# Reading a minibinder's interface with a DUF4180 domain-containing protein

The target is a DUF4180 domain-containing protein from Actinomycetes.

Target sequence: MRQTLGKIATAAHPASRKTGTGAAPTAVAWAGMTSWTLDEVHGVRVFAFAPDGPPVRDAMELVAAAFEHDAEFLVVPAERLAPEFFTLSSGVAGEFLQKLVNYRLRLAVIGDISAHVAASNALRDFVRETNRGRQAWFLETRADLATRLAAPTPHG

Starting binder sequence: NNLSDEEIRRKIREIASAPPEMPDFLFWFGLFIIGVIYDMGLELTEEEERRVERIIERIREYLAQ

Structure prediction before any mutation:
């Protein structure tokens, strides 16, 4: 399942705050059972993975979610990523970046990664510098993401 | 433990050779591979060091725009 922004998808529109998926408050109704969300944030279609669930180990899960929901931006809670993602030498983060570049998708990892950053100077430096770009961010909260998406992109 | 030395050395060559029209590829993969080299303490040849220096220079250019 593949999606490029605006090129392939005439896919059925998934739930969106702006399109009013009135029946889709099922995402909110799933809150006691863990739920994904789909929102348009400053004109960007954002699909957020639920905080509960098995580790997202395969970057193609991001691609599949983006295709299914016609999203251009993925949010993955930090706790949904396997520890290998935060160990740069594992290559897992590199595989995610490869898919994101190939499919023209953007990513935010949201949550507390302070333990990972404290355990690895390489990861700390990687996170700091990656956050200066525009295609992948490590952020604490969804509000931080909204703030970032409201700002002009300084590097392209 | 997951990436071999040869895979990393090949990645250095690929990233250093990235064409100018792929700035996001170079930015992300440049940062990634520098992190891997540091994390592993991989000793580089003189040629590989020059390639990494080129990658770093292009990352700095990306960030300065």
């Amino acid at each position: 399942m593949r999606q490029t922004l605006g090129k392939i998808a005439t896919a059925a529109h998934p739930a969106s705050r702006k399109t009013g998926t009135g029946a889709a408050p099922t995402a909110v109704a799933w809150a006691g059972m863990t739920s994904w969300t789909l929102d348009e944030v400053h004109g960007v279609r954002v699909f957020a993975f639920a905080p509960d669930g098995p580790p997202v180990r395969d970057a193609m899960e991001l691609v599949a979610a983006a295709f299914e929901h016609d999203a251009e931006f993925l949010v993955v809670p930090a706790e949904r990523l396997a520890p290998e993602f935060f160990t740069l030498s594992s290559g897992v983060a590199g595989e995610f970046l490869q898919k994101l570049v190939n499919y023209r998708l953007r990513l935010a990892v949201i949550g507390d990664i302070s333990a990972h950053v404290a355990a690895s100077n390489a990861l700390r430096d990687f996170v700091r510098e990656t956050n200066r770009g525009r295609q992948a961010w490590f952020l604490e909260t969804r509000a931080d993401l909204a703030t970032r998406l409201a700002a002009p992109t300084p590097h392209g | 433990n997951n990436l071999s030395d040869e895979e990393i050395r090949r990645k250095i060559r690929e990233i250093a050779s990235a064409p100018p029209e792929m700035p996001d590829f170079l930015f992300w993969f440049g940062l990634f591979i520098i992190g891997v080299i540091y994390d592993m303490g991989l000793e580089l040849t003189e040629e590989e060091e020059r390639r990494v220096e080129r990658i770093i220079e292009r990352i700095r250019e990306y960030l300065a725009q």

Every structure and binding outcome described here is predicted by computation rather than measured.

## The binder's second helix

What does D39Q do to the starting design, where binder Asp39 hydrogen-bonds to target Ser89 and touches Ala122? The modelled interaction gets much weaker, and the binder can no longer be placed reliably. Glutamine is longer and uncharged, and either difference might disturb the fit beside Ser89. The starting design remains the running best.

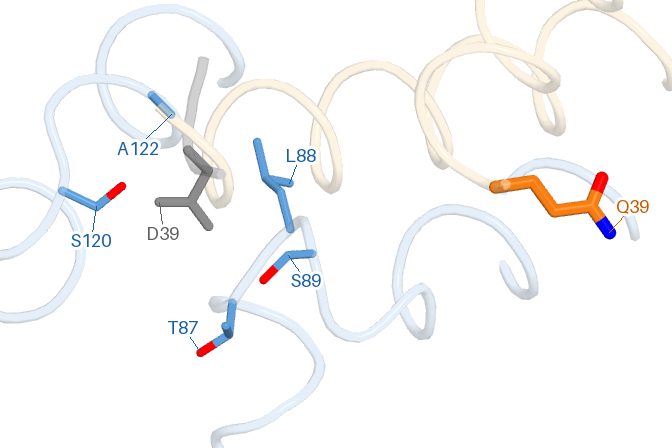
D39Q laid onto the earlier design's pose near target Ser89 and Ala122, with the old side chain gray, the new one orange and target residues blue. Only one of the repeated predictions is pictured each time, with dashes for its possible hydrogen bonds; a bond that most other predictions lack is treated as absent in the text.

How does L31P/F32L fare, given that binder Leu31 meets target Phe126 and Glu129, while binder Phe32 covers target Leu88, Gly91, Ala93 and Gly94? The pair greatly weakens the modelled interaction and is dropped. No dependable pose emerges. Proline may distort the helix and leucine may leave space unfilled, but this trial cannot separate them.

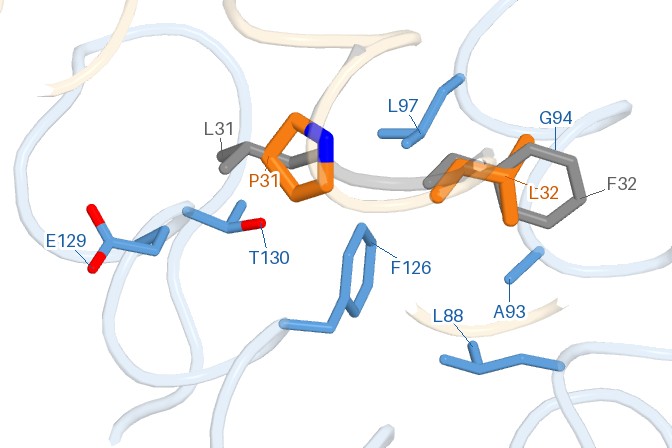
L31P/F32L beside target Leu88, Gly94, Phe126 and Glu129.

What about F32W alone, replacing the binder ring that lies over target Leu88, Gly91, Ala93 and Gly94? The modelled interaction gets stronger, making this the running best. Trp32 rests against target Gly94 and Phe126. Glycine's lack of a side chain probably leaves room for the larger ring to span these two helical positions.

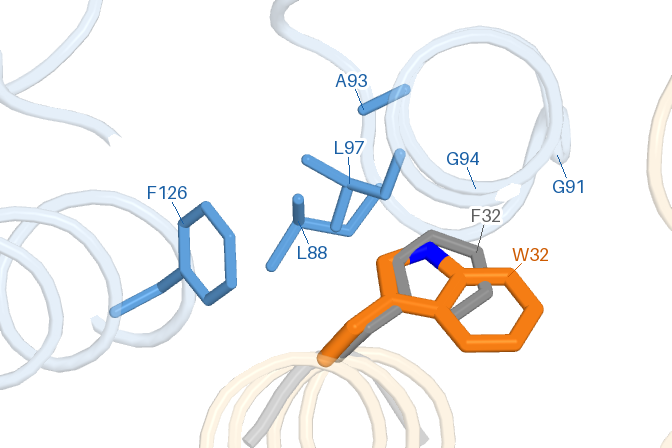
F32W among target Leu88, Ala93, Gly94 and Phe126.

Binder Asp24 forms a salt bridge with target Arg134, so what follows from D24Y? A far weaker modelled interaction results, and Asp24 stays. The variant has no trustworthy placement to inspect, though exchanging a small anion for a bulky neutral ring plausibly costs the attraction to arginine.

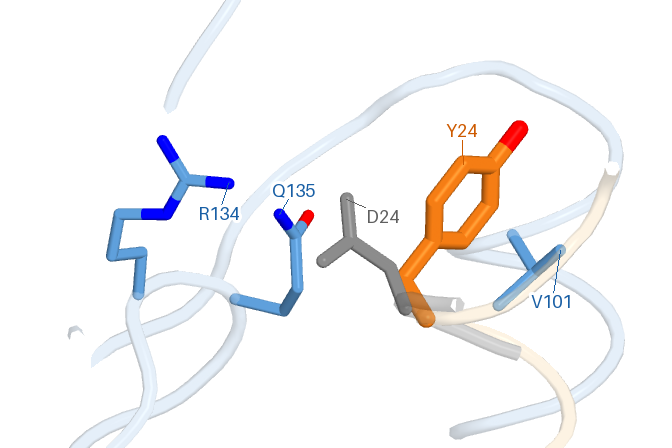
D24Y near target Val101, Arg134 and Gln135.

What happens with F29M, where binder Phe29 leans on target Leu97 and Gln98? The modelled interaction becomes much stronger, and Met29 joins Trp32 in the running best. Methionine keeps both contacts and reaches target Gly94. Hydrogen bonds also appear from binder Lys11 and Glu14 to target Gln98, and from binder Asp24 to target Gln135. A flexible nonpolar chain may let the surfaces settle together better than a rigid ring does.

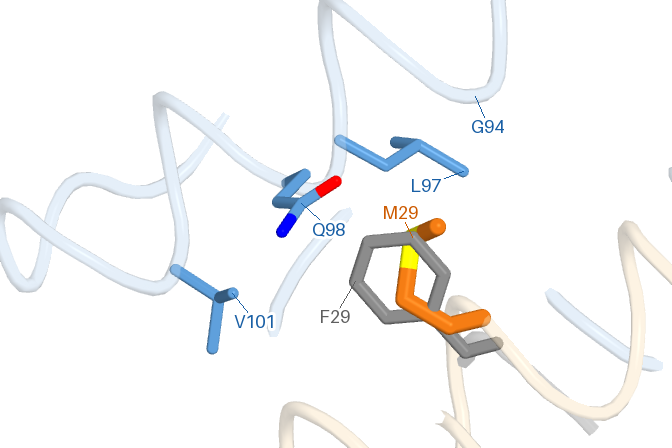
F29M against target Gly94, Leu97 and Gln98.

Where does M29T/L63W lead, with binder Met29 touching target Gly94, Leu97 and Gln98, and binder Leu63 touching target Arg132? The modelled interaction weakens sharply, so neither is kept. Trp63 still meets Arg132, but Thr29 has no lasting partner. Binder Asp24 loses target Gln135, and binder Trp28 replaces Phe27 against target Thr130. Short, polar threonine is the likelier culprit, although it is not tested alone.

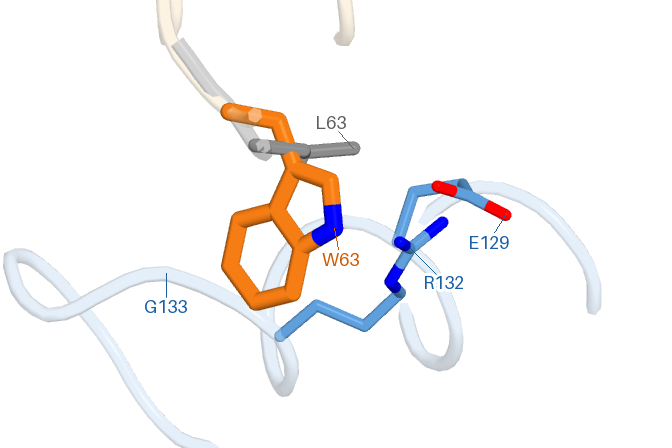
L63W beside target Glu129, Arg132 and Gly133.

## The N-terminal region and the target's Ser89 loop

In the binder's first helix, Lys11 hydrogen-bonds to target Gln98; what does K11Q change? The modelled interaction stays about the same, and the running best keeps lysine. Gln11 makes no consistent contact, binder Glu14 loses its bond to Gln98, and binder Trp32 loses target Ala93 and Phe126. These bonds to Gln98 seem to add little, perhaps because water can replace them.

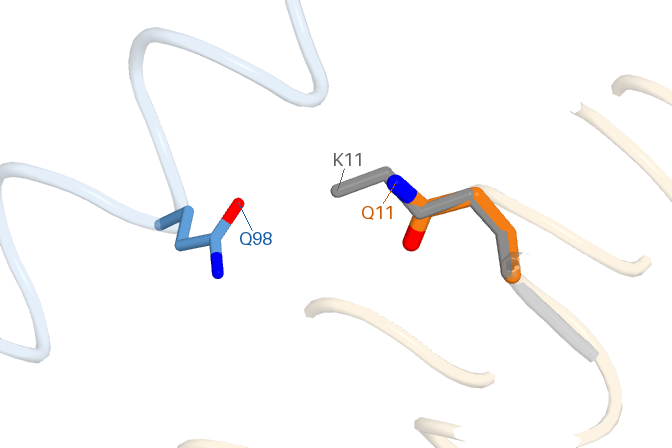
K11Q and target Gln98.

Binder Leu3 makes a backbone-to-backbone hydrogen bond with target Ser89 and touches Gly91, while binder Leu31 now meets target Phe126, Glu129 and Thr130. What comes of L3P/L31Y? The modelled interaction gets far weaker, and the pair is set aside. Its pose is uncertain. Proline restricts the backbone and lacks an amide hydrogen, while tyrosine might crowd the target helix, so either could be responsible.

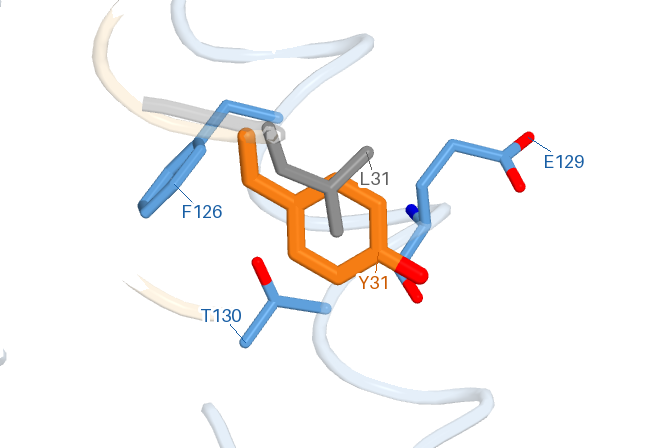
L31Y laid onto the earlier design's pose, with target Phe126, Glu129 and Thr130.

And N2P, where binder Asn2 touches and hydrogen-bonds to target Ser89? The modelled interaction is essentially unchanged, and the substitution is not carried forward. Pro2 only grazes target Ser89 and Ser90, while binder Asp39 gains a hydrogen bond to the Ser89 backbone. The asparagine's bond may be dispensable, or the new one may compensate.

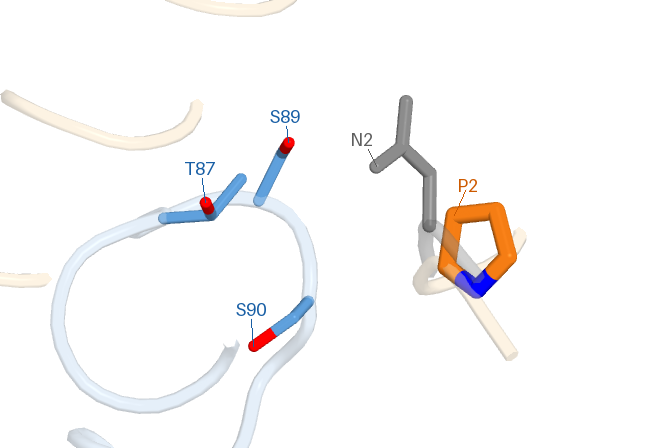
N2P near target Thr87, Ser89 and Ser90.

In the running best, binder Asp39 simply rests against target Ala122, so how does D39S compare? The modelled interaction holds about level, and Asp39 remains. Ser39 brushes target Ser89 and Ala122. Negative charge is evidently not essential in this background, which suggests that charge loss alone may not explain the earlier D39Q result.

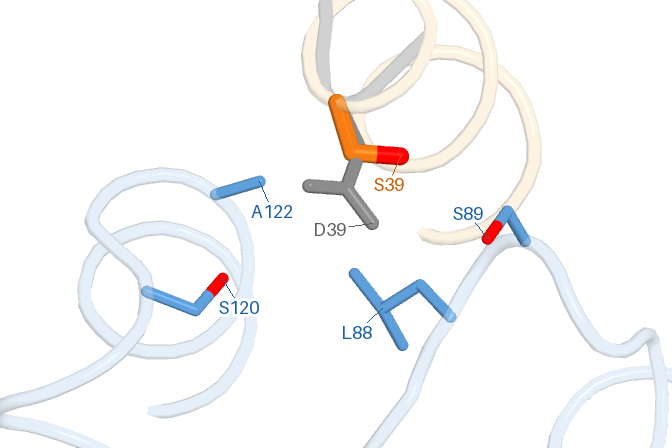
D39S near target Leu88, Ser89 and Ala122.

## The two ends of the interface

What is the effect of D24M, now that binder Asp24 pairs with target Arg134 and also touches and hydrogen-bonds to Gln135? It makes the modelled interaction much weaker and is discarded. Met24 touches Gln135 but forms neither polar link. Binder Glu14, Phe25 and Met29 also lose their respective contacts with target Gln98, Val101 and Leu97. Nonpolar contact apparently cannot stand in for the carboxylate here.

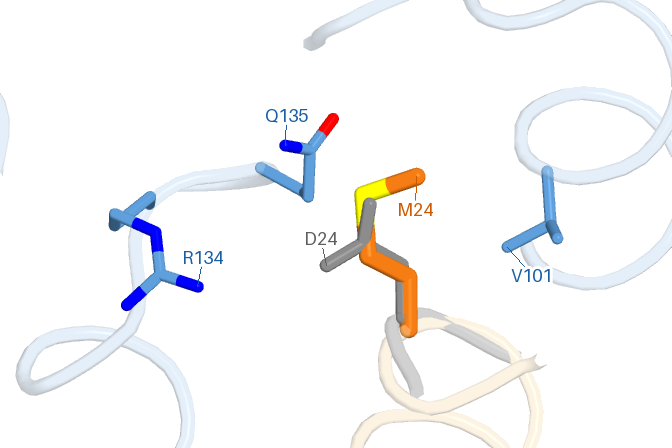
D24M beside target Val101, Arg134 and Gln135.

At the other end, what does L3H do to binder Leu3, which lies against target Gly91 and bonds through its backbone to Ser89? The modelled interaction is far weaker, so leucine stays. No reliable pose is found. Histidine could make the same backbone bond, which suggests that its polar ring suits this loop poorly.

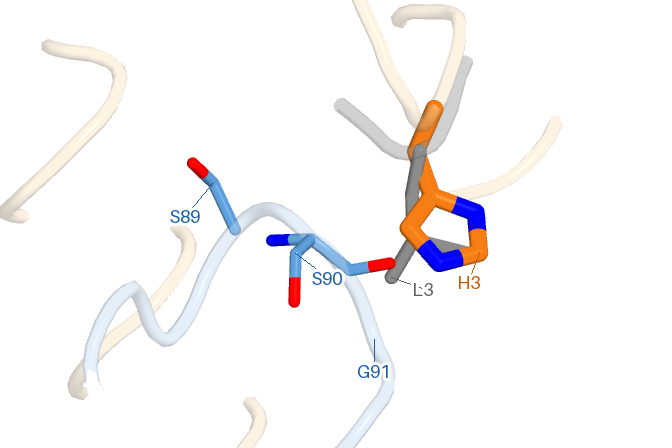
L3H beside target Ser89, Ser90 and Gly91.

How does the design respond to F27L, where binder Phe27 covers target Thr130 and Gly133? The modelled interaction weakens greatly, and Phe27 is retained. Leu27 only skims Gly133, binder Glu14 loses its bond to target Gln98, and binder Tyr62 picks up target His155. A broad, flat ring probably covers the exposed backbone at glycine better than branched leucine can.

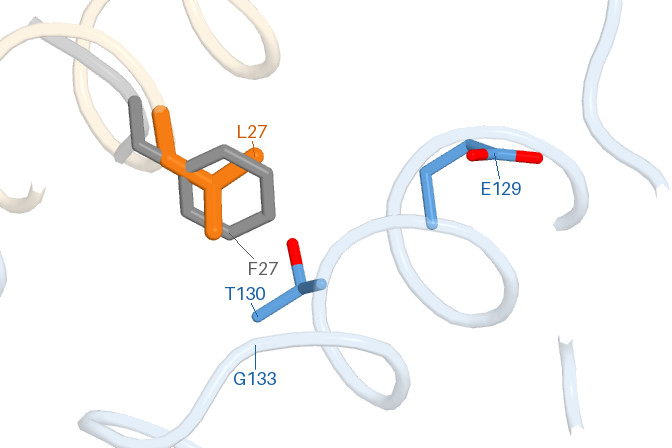
F27L with target Glu129, Thr130 and Gly133.

Binder Asp24 engages target Arg134 and Gln135, and binder Tyr62 also touches Arg134; what does D24E/Y62F bring? The modelled interaction gets weaker, and the running best stands. Glu24 touches Gln135 without the salt bridge or hydrogen bond, and Phe62 has no stable contact. Binder Glu14, Met29 and Trp32 lose contacts too. Glutamate keeps the charge, so reach may matter at position 24, though the lost tyrosine hydroxyl could contribute.

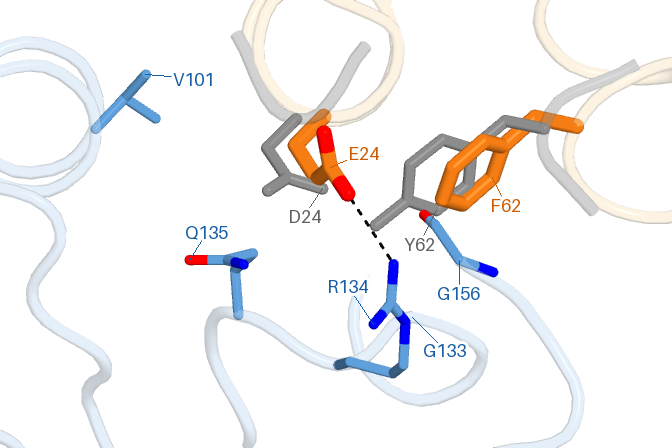
D24E/Y62F near target Gly133, Arg134 and Gln135.

## The nonpolar centre and its rim

Binder Trp28 lies among target Leu97, Leu100, Val101, Gln135 and Ala136, while binder Asp39 touches target Ala122. What results from W28I/D39E? The modelled interaction grows stronger, and both substitutions enter the running best. Ile28 meets target Leu97, Val101, Thr130 and Gln135. Glu39 touches target Thr87, Leu88 and Ala122, and hydrogen-bonds to the backbones of Leu88 and Ser89 and to the Ser89 side chain. Binder Glu14 loses its bond to target Gln98. The longer carboxylate plausibly reaches the loop's backbone amides better, but neither substitution can be credited alone.

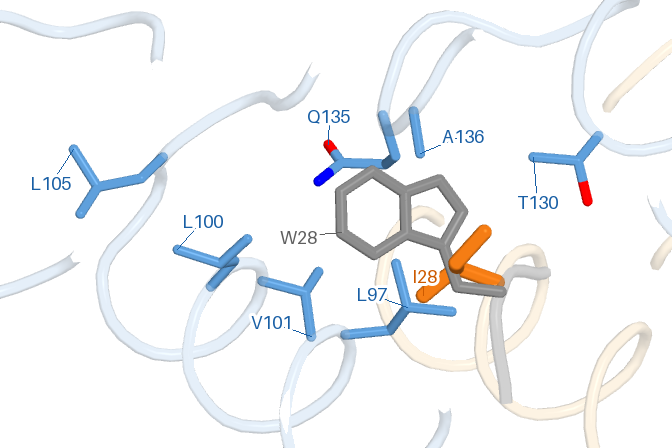
W28I among target Leu97, Leu100, Val101, Thr130 and Gln135.

What about N2S/I28M, with binder Asn2 bonded to target Ser89 and binder Ile28 against target Leu97, Val101, Thr130 and Gln135? The modelled interaction hardly shifts, and the pair is not adopted. Ser2 touches Ser89 without the bond, and Met28 keeps all of those neighbours except Thr130. Binder Trp32 trades target Phe126 for Leu97, while binder Leu3 and Lys11 shed contacts. Position 28 seems to accept different nonpolar shapes.

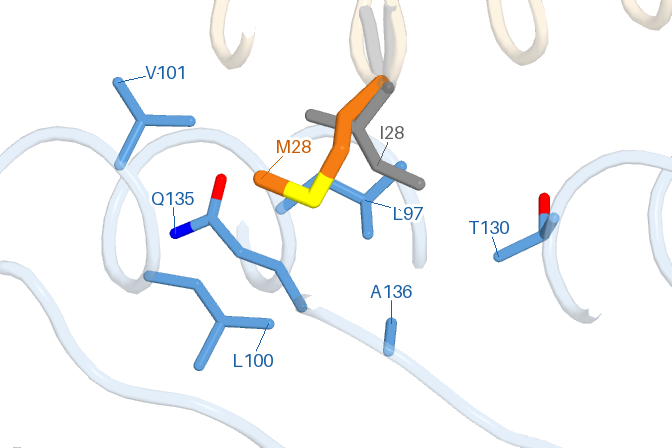
I28M among target Leu97, Val101, Thr130 and Gln135.

How does L3V/K11M turn out, when binder Leu3 lies along target Ser89 and Gly91 and binder Lys11 bonds to target Gln98? There is little change in the modelled interaction, and neither is kept. Val3 preserves the backbone bond to Ser89, while Met11 scarcely reaches Gln98. Binder Asp24 and Phe25 slip away from target Gln135 and Gln98, respectively. A smaller aliphatic residue apparently suffices at position 3 when that backbone bond survives.

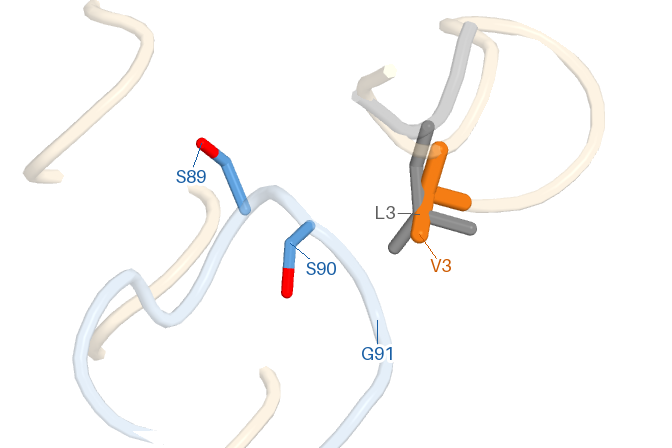
L3V beside target Ser89, Ser90 and Gly91.

Binder Tyr62, in the third helix, now only brushes target Arg134, so what does Y62Q do? The modelled interaction remains much as it was, and tyrosine stays. Gln62 lightly touches target His155, binder Glu14 regains its bond to target Gln98, and binder Asp24 loses contact with target Gln135. Position 62 looks peripheral in this design.

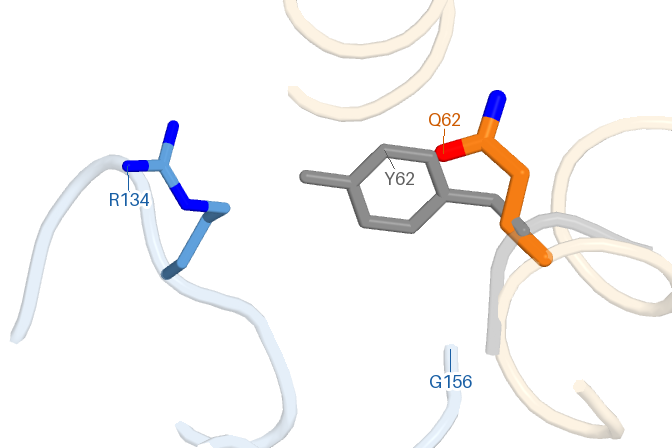
Y62Q with target Arg134 and Gly156.

What does L31P do by itself, replacing the binder leucine that meets target Phe126, Glu129 and Thr130? The modelled interaction gets weaker, so Leu31 is retained. Pro31 touches only Glu129. Binder Asp24, Phe25 and Ile28 also lose contacts, although Trp32 gains target Leu97. Proline probably both removes nonpolar surface and strains the main binding helix.

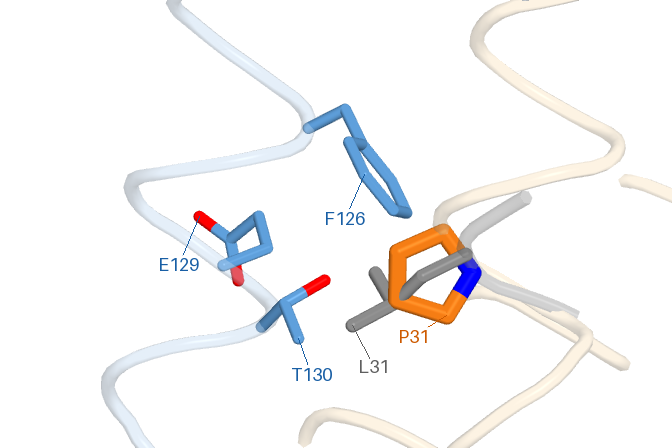
L31P against target Phe126, Glu129 and Thr130.

## The interface as a whole

The best design overall carries W28I/F29M/F32W/D39E, and its modelled interaction is much stronger than that of the starting design.

Its sequence: NNLSDEEIRRKIREIASAPPEMPDFLFIMGLWIIGVIYEMGLELTEEEERRVERIIERIREYLAQ

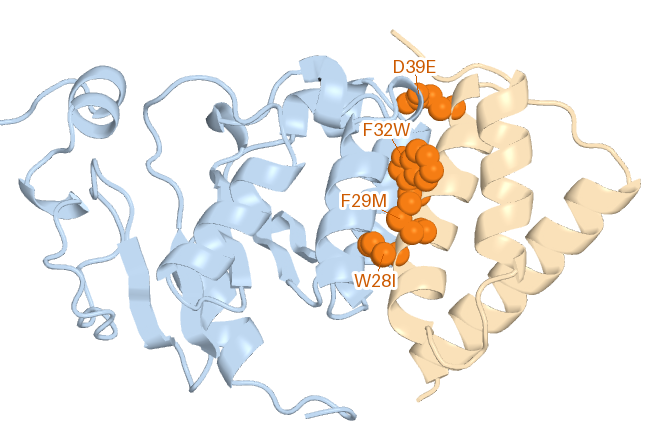
The whole final complex, with the target pale blue, the binder pale orange and side chains that differ from the start as orange spheres.

The predictions favor an unbroken binder helix with a nonpolar face against target Gly94, Leu97, Val101, Phe126 and Thr130. On that face they prefer a flat ring at 27, flexible methionine at 29, leucine at 31 and tryptophan at 32, which in the final complex also hydrogen-bonds to the target's Leu88 backbone. Binder position 28 accepts isoleucine or methionine.

At the ends of this helix, they favor acidic residues of suitable length. Binder Glu39 reaches the backbone of target Leu88 and Ser89, although its benefit is seen only together with Ile28. Binder Asp24 fares better than every replacement tried, even though its salt bridge to target Arg134 is absent from the final model. Binder position 3 suits leucine or valine, with its backbone bonded to target Ser89, while positions 2, 11 and 62 appear tolerant.

The predictions argue against histidine at binder position 3, bulky neutral residues at 24, leucine at 27, proline at 31 and glutamine at 39. Proline at 3, threonine at 29 and tyrosine at 31 also warrant caution, though each is seen only alongside another substitution.